Engineer: The target is the N-terminal of MaoC-like dehydratase domain-containing protein from Bacillaceae: MNFKQWEEATTLPVLITVTEELVNAYYEAASISTKASQHVPPALPMIFYQYINVPWFHEQSFIHKDQVFHYEHPISIGDTLQCTVSLISVERRRQFLVLYQELIGRNEHKHIVFSSKSTLLKEAE

The starting nanobody, numbered sequentially like the target, is: QLQLVESGGGLVQAGGSMRLSCAASRNILLFPMGWHRQAPGKQRELVAKINNASTYYADSVKGRFTISRDNTKNTVYLQMNSLKVEDTAVYYCAAYLFILNAYYWGQGTQVTVSS

Computed backbone of the complex, before any changes:
């Protein structure tokens, strides 16, 4: 795939509601035993990719090198966020492509609630 | 612990069709699911993947294979049409959680396409 053609592309927005089911699925996947947890884990937004069509991104094709979260506001159970994924830039570094990807969640007023930045590596042909 | 069990493989003539199933031991609603294959002497390759929004197909199978999921049965399917001898491989079901770099694999099911 030519990732450079997707540089600066942004997905269509998707509404994602943070439910107890979503939070519990995160804890189950992380093998954390919890009883009716009400805490929203800081890395919860990574599950939001499950609901977003990201044409250039196939998780098993990449090494997940770095992850940074920034929150303007905490996420609570019951929140509905408008989420998009953008491919910020693609760089070639010798035998690797480096993709800088950002997932943003916005409230009903379009204000950013969180930003999740991923650094992804793929072996170049 | 997520367990994946593939079924539906076997022998089929070129041009034929086959449907693979992958039963998960627990809820798969929030996890990306996929099918990979490994031909003799080759590395395992992604064939198709599905999440709650979209599907992806390797170029070699586009238009011939269809991935689907039934979240009420915790099952993922691969419908394979217009099969070719080069589709011969062991097919593996996989679940992904990339934030943890965690992959769950089934045991595989053999698909053999004879000419």
């Amino acid at each position: 795939m030519n990732f450079k053609q997707w540089e600066e592309a942004t997905t269509l927005p998707v509404l994602i509601t943070v439910t107890e089911e979503l939070v519990n699925a995160y804890y189950e996947a992380a093998s954390i035993s919890t009883k009716a947890s009400q805490h929203v884990p800081p890395a919860l937004p990574m599950i939001f990719y499950q609901y977003i069509n990201v044409p250039w991104f196939h998780e098993q094709s990449f090494i997940h090198k770095d992850q940074v979260f920034h929150y303007e506001h905490p996420i609570s159970i019951g929140d509905t966020l408008q989420c998009t994924v953008s491919l910020i830039s693609v760089e070639r570094r010798r035998q690797f492509l480096v993709l800088y990807q950002e997932l943003i969640g916005r409230n009903e007023h379009k204000h950013i609630v969180f930003s999740s930045k991923s650094t992804l590596l793929k072996e170049a042909e | 612990q997520l367990q994946l069990v593939e079924s539906g493989g076997g022998l089929v003539q070129a041009g034929g069709s086959m449907r693979l199933s992958c039963a998960a031991s627990r809820n798969i609603l929030l996890f990306p699911m996929g099918w990979h294959r490994q031909a003799p002497g080759k590395q395992r390759e992604l064939v198709a993947k599905i999440n709650n929004a979209s599907t992806y197909y390797a170029d070699s199978v586009k238009g011939r294979f269809t991935i689907s999921r039934d979240n009420t049965k915790n099952t993922v399917y691969l419908q394979m049409n217009s099969l070719k001898v080069e589709d011969t491989a062991v097919y593996y079901c996989a679940a992904y959680l990339f934030i943890l770099n965690a992959y769950y694999w089934g045991q595989g099911t053999q698909v053999t396409v004879s000419s």

Analyst: All structures here are modelled, so every effect on binding is a prediction, not a measurement.

Engineer: Would a binder with threonine in place of Phe31 and tyrosine in place of Ile99 beat the starting design?

Analyst: Probably not; they are predicted to be even, so the start stays. Binder position 31 gives up the target's Ala29, while position 99 moves from target Met46 to Ala29 and Ala30. The tyrosine may cover what the smaller threonine leaves open.

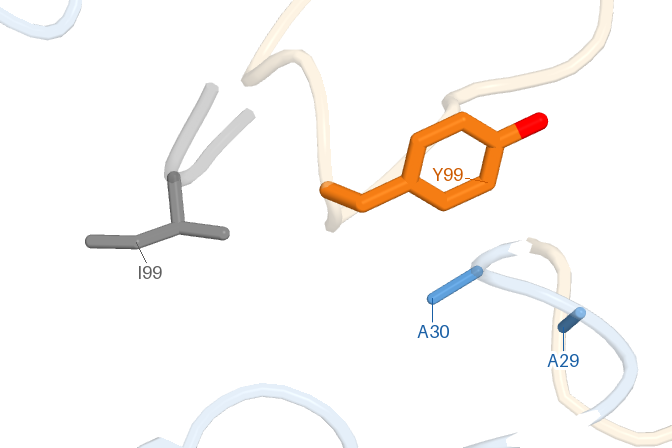
Tyrosine (orange) in place of Ile99 (gray, overlaid on the new pose), with target Ala29 and Ala30 (blue). Throughout, dashed lines are the polar contacts of just the one model drawn; some don't hold up in repeat predictions, and the text doesn't count them.

Engineer: Would ordering arginine in place of Phe31, asparagine in place of Lys49 and phenylalanine in place of Tyr56 give me a better binder?

Analyst: No, a worse one is predicted, with no reliable placement on the target. Binder Lys49 normally hydrogen-bonds to the backbone of target Phe57 and forms a salt bridge with Glu59. Asparagine lacks that reach and charge, though the other changes may contribute.

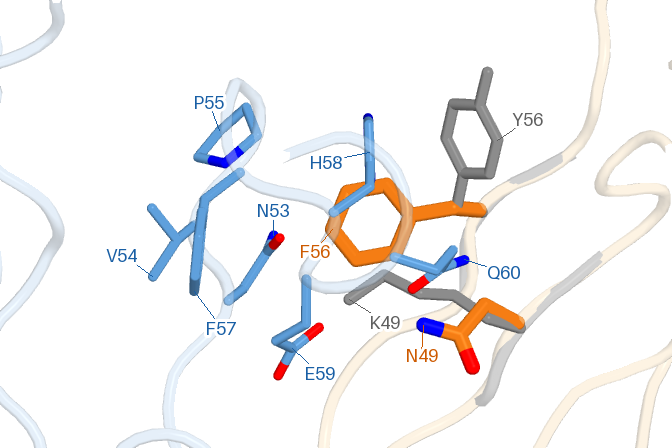
Asparagine and phenylalanine in place of Lys49 and Tyr56, overlaid on the earlier pose near target Phe57, His58 and Glu59.

Engineer: Suppose the binder has leucine in place of Phe31, glutamine in place of Lys49 and valine in place of Leu97. What happens to binding?

Analyst: It is predicted to weaken greatly. The mutant's pose is uncertain, but it removes the lysine's charge and shrinks both side chains that rest on target Ala29. Either loss could matter.

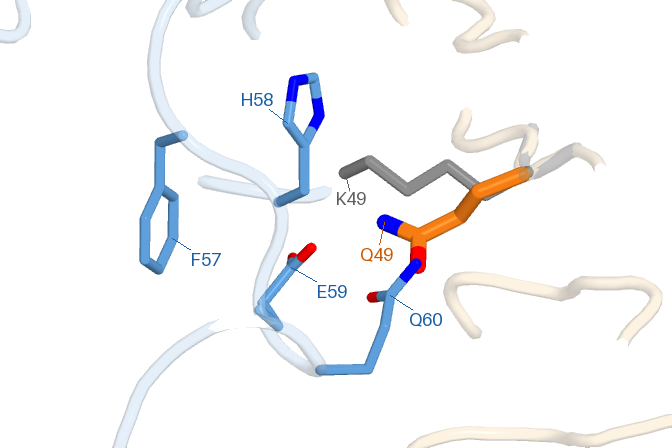
Glutamine in place of Lys49, overlaid on the earlier pose near target Phe57 through Gln60.

Engineer: Are leucine in place of Asn52, threonine in place of Tyr56 and asparagine in place of Tyr96 favourable for the binder?

Analyst: No, the prediction is unfavourable, and the new contacts are unclear. In the start, binder Asn52 lies against target Gln50 and Tyr51, while the tyrosines meet target His58 and Gln60. Losing both rings plausibly removes useful packing.

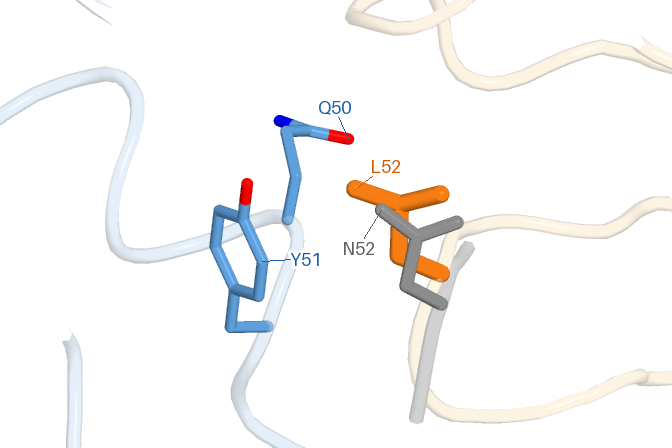
Leucine in place of Asn52, with target Gln50 and Tyr51.

Engineer: With valine in place of Phe31 and glutamate in place of Asn101, is the binder stronger or weaker?

Analyst: Weaker, by prediction, with no dependable pose. The original residues touch target Ala29 and His64 respectively. Reduced packing or a poorly accommodated charge could be responsible.

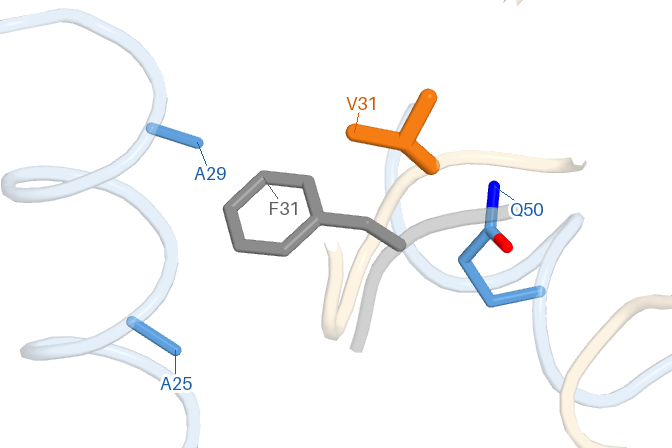
Valine in place of Phe31, with target Ala25, Ala29 and Gln50.

Engineer: Would threonine in place of Phe31 and glutamate in place of Ser54 make the binder better?

Analyst: Probably not; it looks far worse in the model and finds no convincing placement. The same threonine is tolerated in the first mutant, so suspicion falls on glutamate, which brings length and charge where a small serine meets target Asn53.

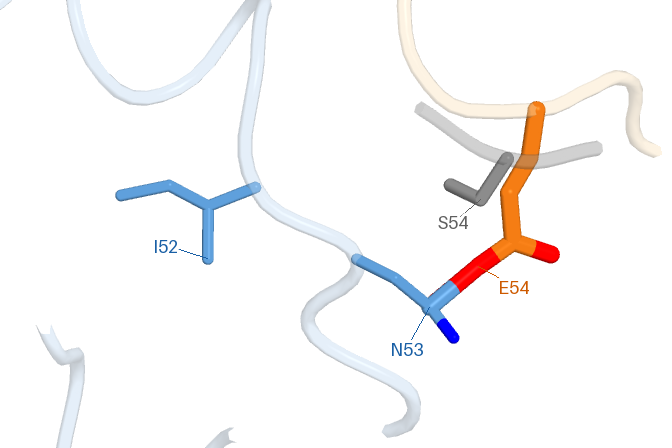
Glutamate in place of Ser54, with target Ile52 and Asn53.

Engineer: Would a binder with isoleucine in place of Leu30, leucine in place of Phe31 and asparagine in place of Ser54 beat the best design so far?

Analyst: Probably not; a tie is predicted, and the start stays. Binder Ile30 preserves hydrophobic contact with target Ala25 and Ile47, and binder Asn54 adds a hydrogen bond to target Asn53. The salt bridge to target Glu59 disappears, perhaps offsetting that gain.

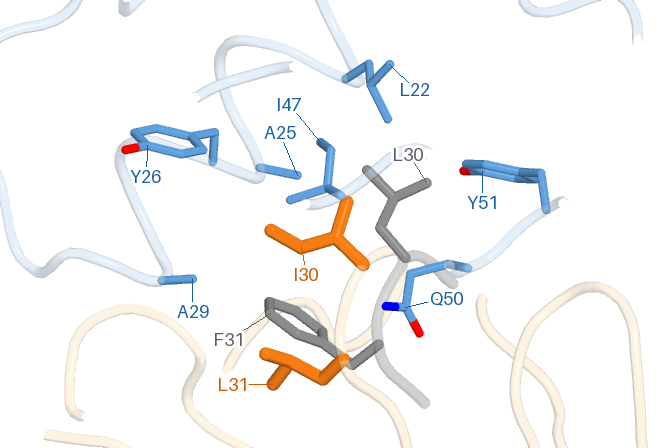
Isoleucine and leucine in place of Leu30 and Phe31, with target Ala25, Ala29 and Ile47.

Engineer: Would ordering asparagine in place of Phe98 and tryptophan in place of Leu100 give me a better binder?

Analyst: No, an equivalent one is expected, so neither is kept. The pose shifts, and binder Trp100 takes over the target patch that Phe98 vacates: Met46, Tyr49, Phe57 and His64. One aromatic side chain seems to stand in for another.

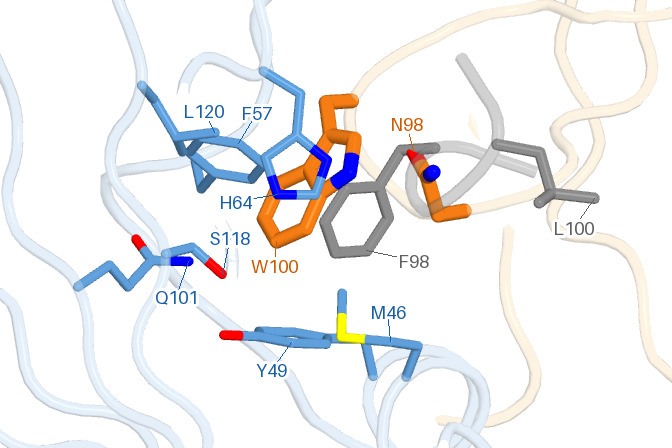
Asparagine and tryptophan in place of Phe98 and Leu100, with the old binder overlaid on the new pose near target Met46, Tyr49 and His64.

Engineer: Suppose the binder has lysine in place of Ser54, phenylalanine in place of Leu100 and serine in place of Asn101. What happens?

Analyst: Predicted binding weakens. The old residues touch target Asn53, Ala30 and His64 respectively, but without a trustworthy new pose, the contacts cannot explain the loss.

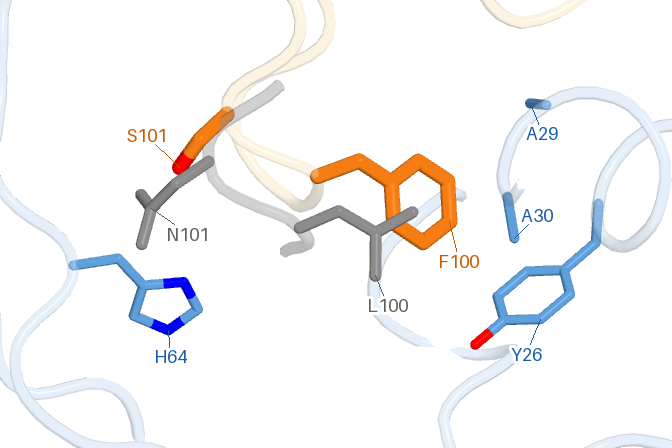
Phenylalanine and serine in place of Leu100 and Asn101, with target Ala30 and His64.

Engineer: Are aspartate in place of both Leu30 and Asn51, and lysine in place of Tyr104, favourable for the binder?

Analyst: No, they are predicted to be very unfavourable, leaving the pose unresolved. Binder Leu30 sits against target Ala25 and Ile47, a hydrophobic setting ill suited to charge. Binder Asn51 hydrogen-bonds to the backbone of target Tyr49, and aspartate lacks its donor group. Binder Tyr104 has no lasting contact to lose.

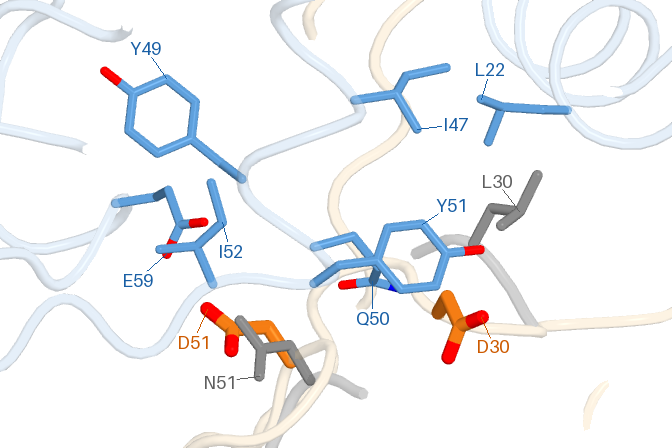
Aspartates in place of Leu30 and Asn51, overlaid on the earlier pose near target Ile47, Tyr49 and Gln50.

Engineer: With histidine in place of Asn51 and phenylalanine in place of Ser54, is the binder stronger or weaker?

Analyst: Much weaker in the prediction, with no clear placement. Rings replace compact polar groups beside the target stretch from Tyr49 to Asn53, so crowding is a plausible cause.

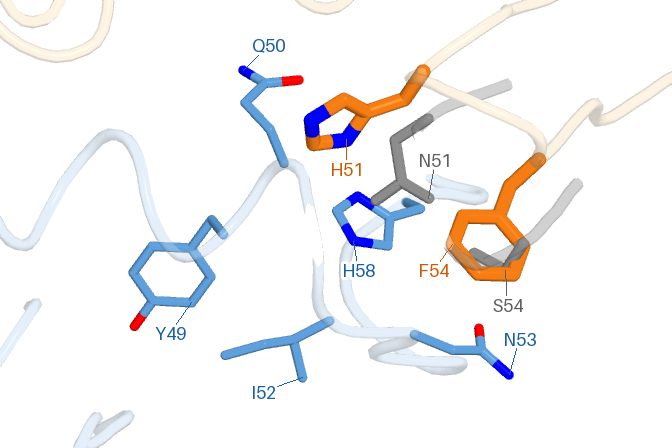
Histidine and phenylalanine in place of Asn51 and Ser54, with target Tyr49, Gln50 and Asn53.

Engineer: Would lysine in place of Tyr96 and threonine in place of Tyr103 make the binder better?

Analyst: Probably, yes; predicted binding improves, making this the best design so far. Both tyrosines lean on target Gln60. Binder Lys96 keeps that contact, reaches target Glu59 and hydrogen-bonds to the backbone of target Phe62, while binder Thr103 loses touch. Either change could supply the benefit.

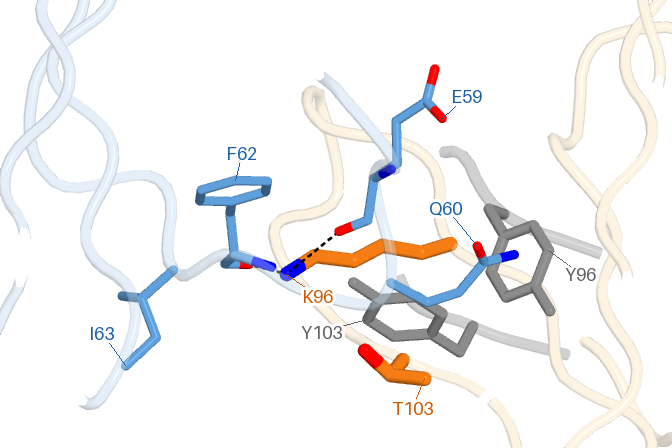
Lysine and threonine in place of Tyr96 and Tyr103, with target Glu59, Gln60 and Phe62.

Engineer: From that design, would ordering aspartate in place of both Gly34 and Ser54 give me a better binder?

Analyst: No, a worse one is expected. Binder Asp54 gains a hydrogen bond to target Asn53, but binder position 34 loses its faint contact with target Gln60. Binder Lys49 and Asn51 also lose bonds to the target backbone, which may outweigh the gain.

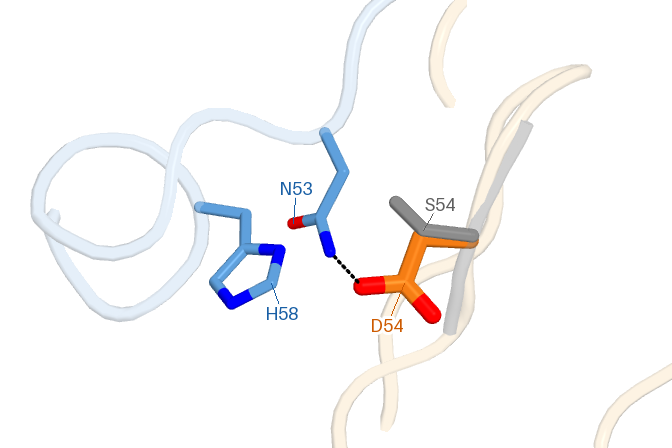
Aspartate in place of Ser54, with target Asn53 and His58.

Engineer: Suppose the binder has aspartate in place of Pro32 and tyrosine in place of Lys96. What happens?

Analyst: Binding is predicted to improve, so both carry forward alongside Thr103. Where proline only rests against target Gln50, aspartate hydrogen-bonds to it, and binder His36 gains a bond to target Gln60. The restored tyrosine gives up the bond to target Phe62, suggesting that bond is dispensable.

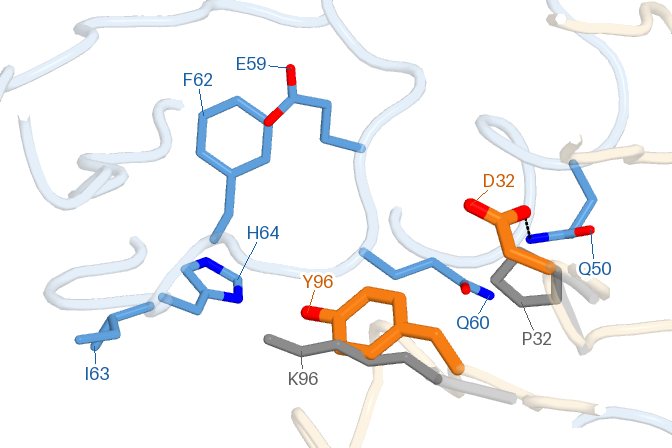
Aspartate and tyrosine in place of Pro32 and Lys96, with target Gln50, Gln60 and Phe62.

Engineer: Are glutamate in place of Asn51 and glycine in place of Leu100 favourable for the binder?

Analyst: No, the computed effect is very unfavourable, and the pose is doubtful. Binder Asn51 now bonds to the backbone of target Tyr49 and Ile52, which a longer, charged side chain probably cannot reproduce. Glycine also removes the side chain covering target Ala30.

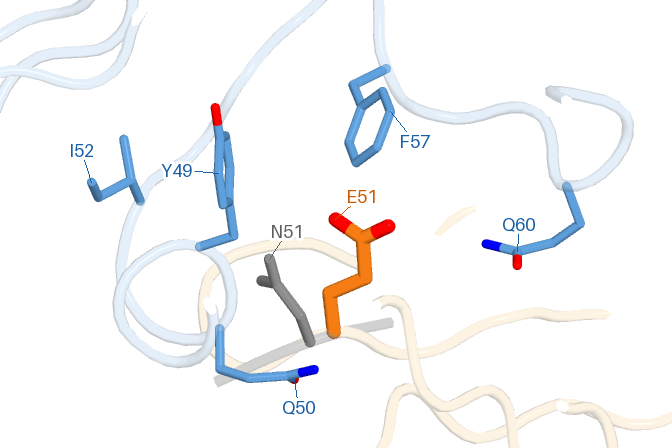
Glutamate in place of Asn51, with target Tyr49, Gln50 and Ile52.

Engineer: With valine in place of Leu97 and phenylalanine in place of Asn101, is the binder stronger or weaker?

Analyst: Weaker, as modelled. Phenylalanine keeps contact with target His64 and adds Met46, but binder Phe98 loses His64, and the shorter valine no longer reaches target Ala29. The added ring apparently fails to compensate.

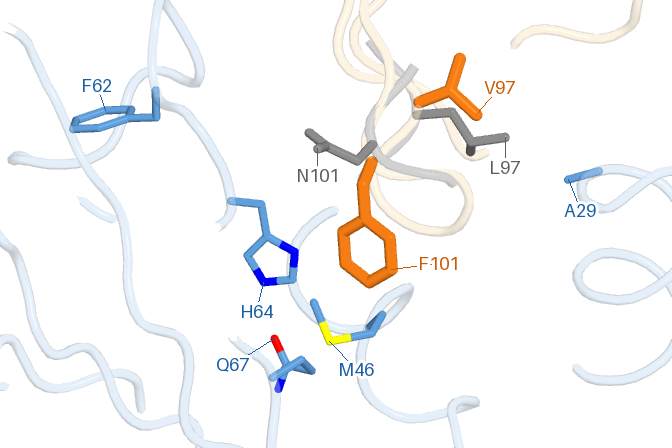
Valine and phenylalanine in place of Leu97 and Asn101, with target Ala29, Met46 and His64.

Engineer: Would histidine in place of Asn27, alanine in place of Thr55 and valine in place of Phe98 make the binder better?

Analyst: Probably, yes; the prediction makes this the best design so far. Histidine lies against target Glu28 and hydrogen-bonds to it, where asparagine only grazes it. Binder position 55 stays off the target, and valine keeps only target Met46 from the ring's broad patch. The new bond may help, but no change is isolated.

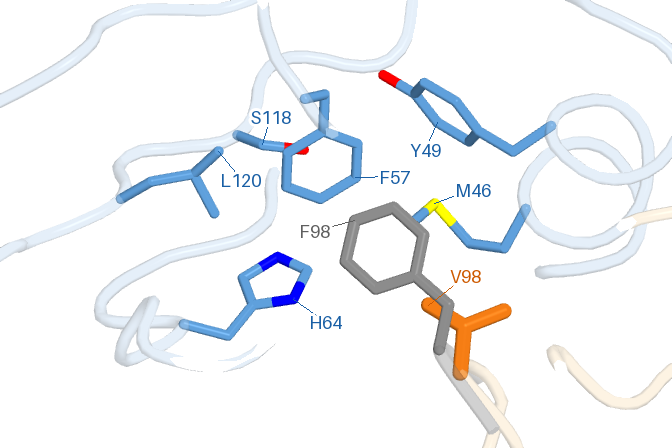
Valine in place of Phe98, with target Met46, Tyr49, Phe57 and His64.

Engineer: Would a binder with alanine in place of Val98 and leucine in place of Asn101 beat that design?

Analyst: Probably not; they are predicted to be even, so neither change is kept. Alanine nearly loses target Met46 while leucine makes fuller contact with target His64, possibly a balanced trade.

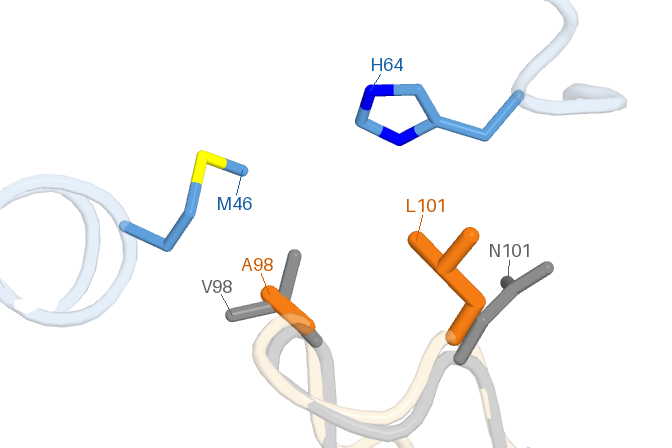
Alanine and leucine in place of Val98 and Asn101, with target Met46 and His64.

Engineer: Would ordering glycine in place of Tyr56 and arginine in place of Tyr96 give me a better binder?

Analyst: No, an equivalent one is predicted, and the design stays as it is. Glycine gives up most contact with target His58, and arginine, like tyrosine, only brushes target His64. A new salt bridge from binder Lys62 to target Glu59 may compensate.

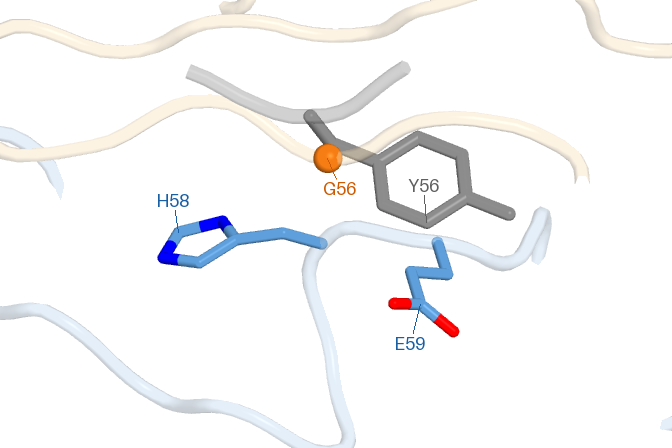
Glycine in place of Tyr56, with target His58 and Glu59.

Engineer: Which design is best overall?

Analyst: The one carrying His27, Asp32, Ala55, Val98 and Thr103. It is predicted to bind far better than the start, with a confidently modelled interface: QLQLVESGGGLVQAGGSMRLSCAASRHILLFDMGWHRQAPGKQRELVAKINNASAYYADSVKGRFTISRDNTKNTVYLQMNSLKVEDTAVYYCAAYLVILNATYWGQGTQVTVSS

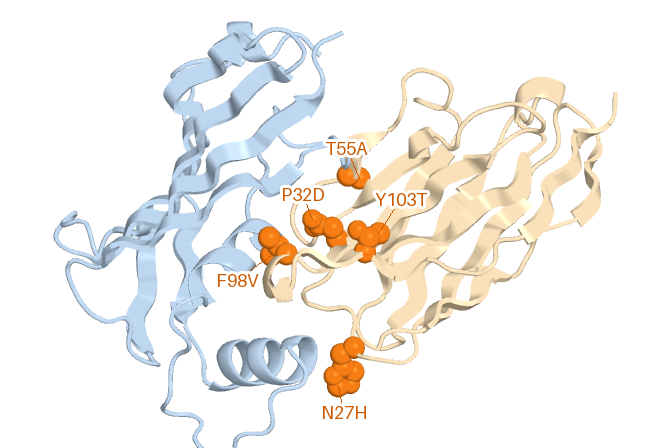
The final complex, with the target pale blue, the binder pale orange and side chains that differ from the start as orange spheres.

Engineer: What does this target want from a binder?

Analyst: The predictions favour compact residues in the binder's CDR2 loop, where Asn51, Asn52 and Ala53 hydrogen-bond to the target backbone between Tyr49 and Ile52. Binder position 54 suits neutral serine or asparagine beside target Asn53, and binder Lys49 supplies a long donor to the backbone of target His58. Further hydrogen bonds join binder Arg26, His27, Asp32 and His36 to target Ser31, Glu28, Gln50 and Gln60 respectively.

Against the target's helices, the predictions favour hydrophobic side chains: leucine or isoleucine at binder position 30 by target Ala25 and Ile47, and binder Leu97, Ile99 and Leu100 around target Ala29 and Ala30. Binder position 98 needs no large ring beside target Met46.

They argue against replacing binder Lys49 or Asn51, shortening Leu97, or putting charge or an aromatic ring at position 54. Every such mutant has weaker predicted binding, although each also carries other changes.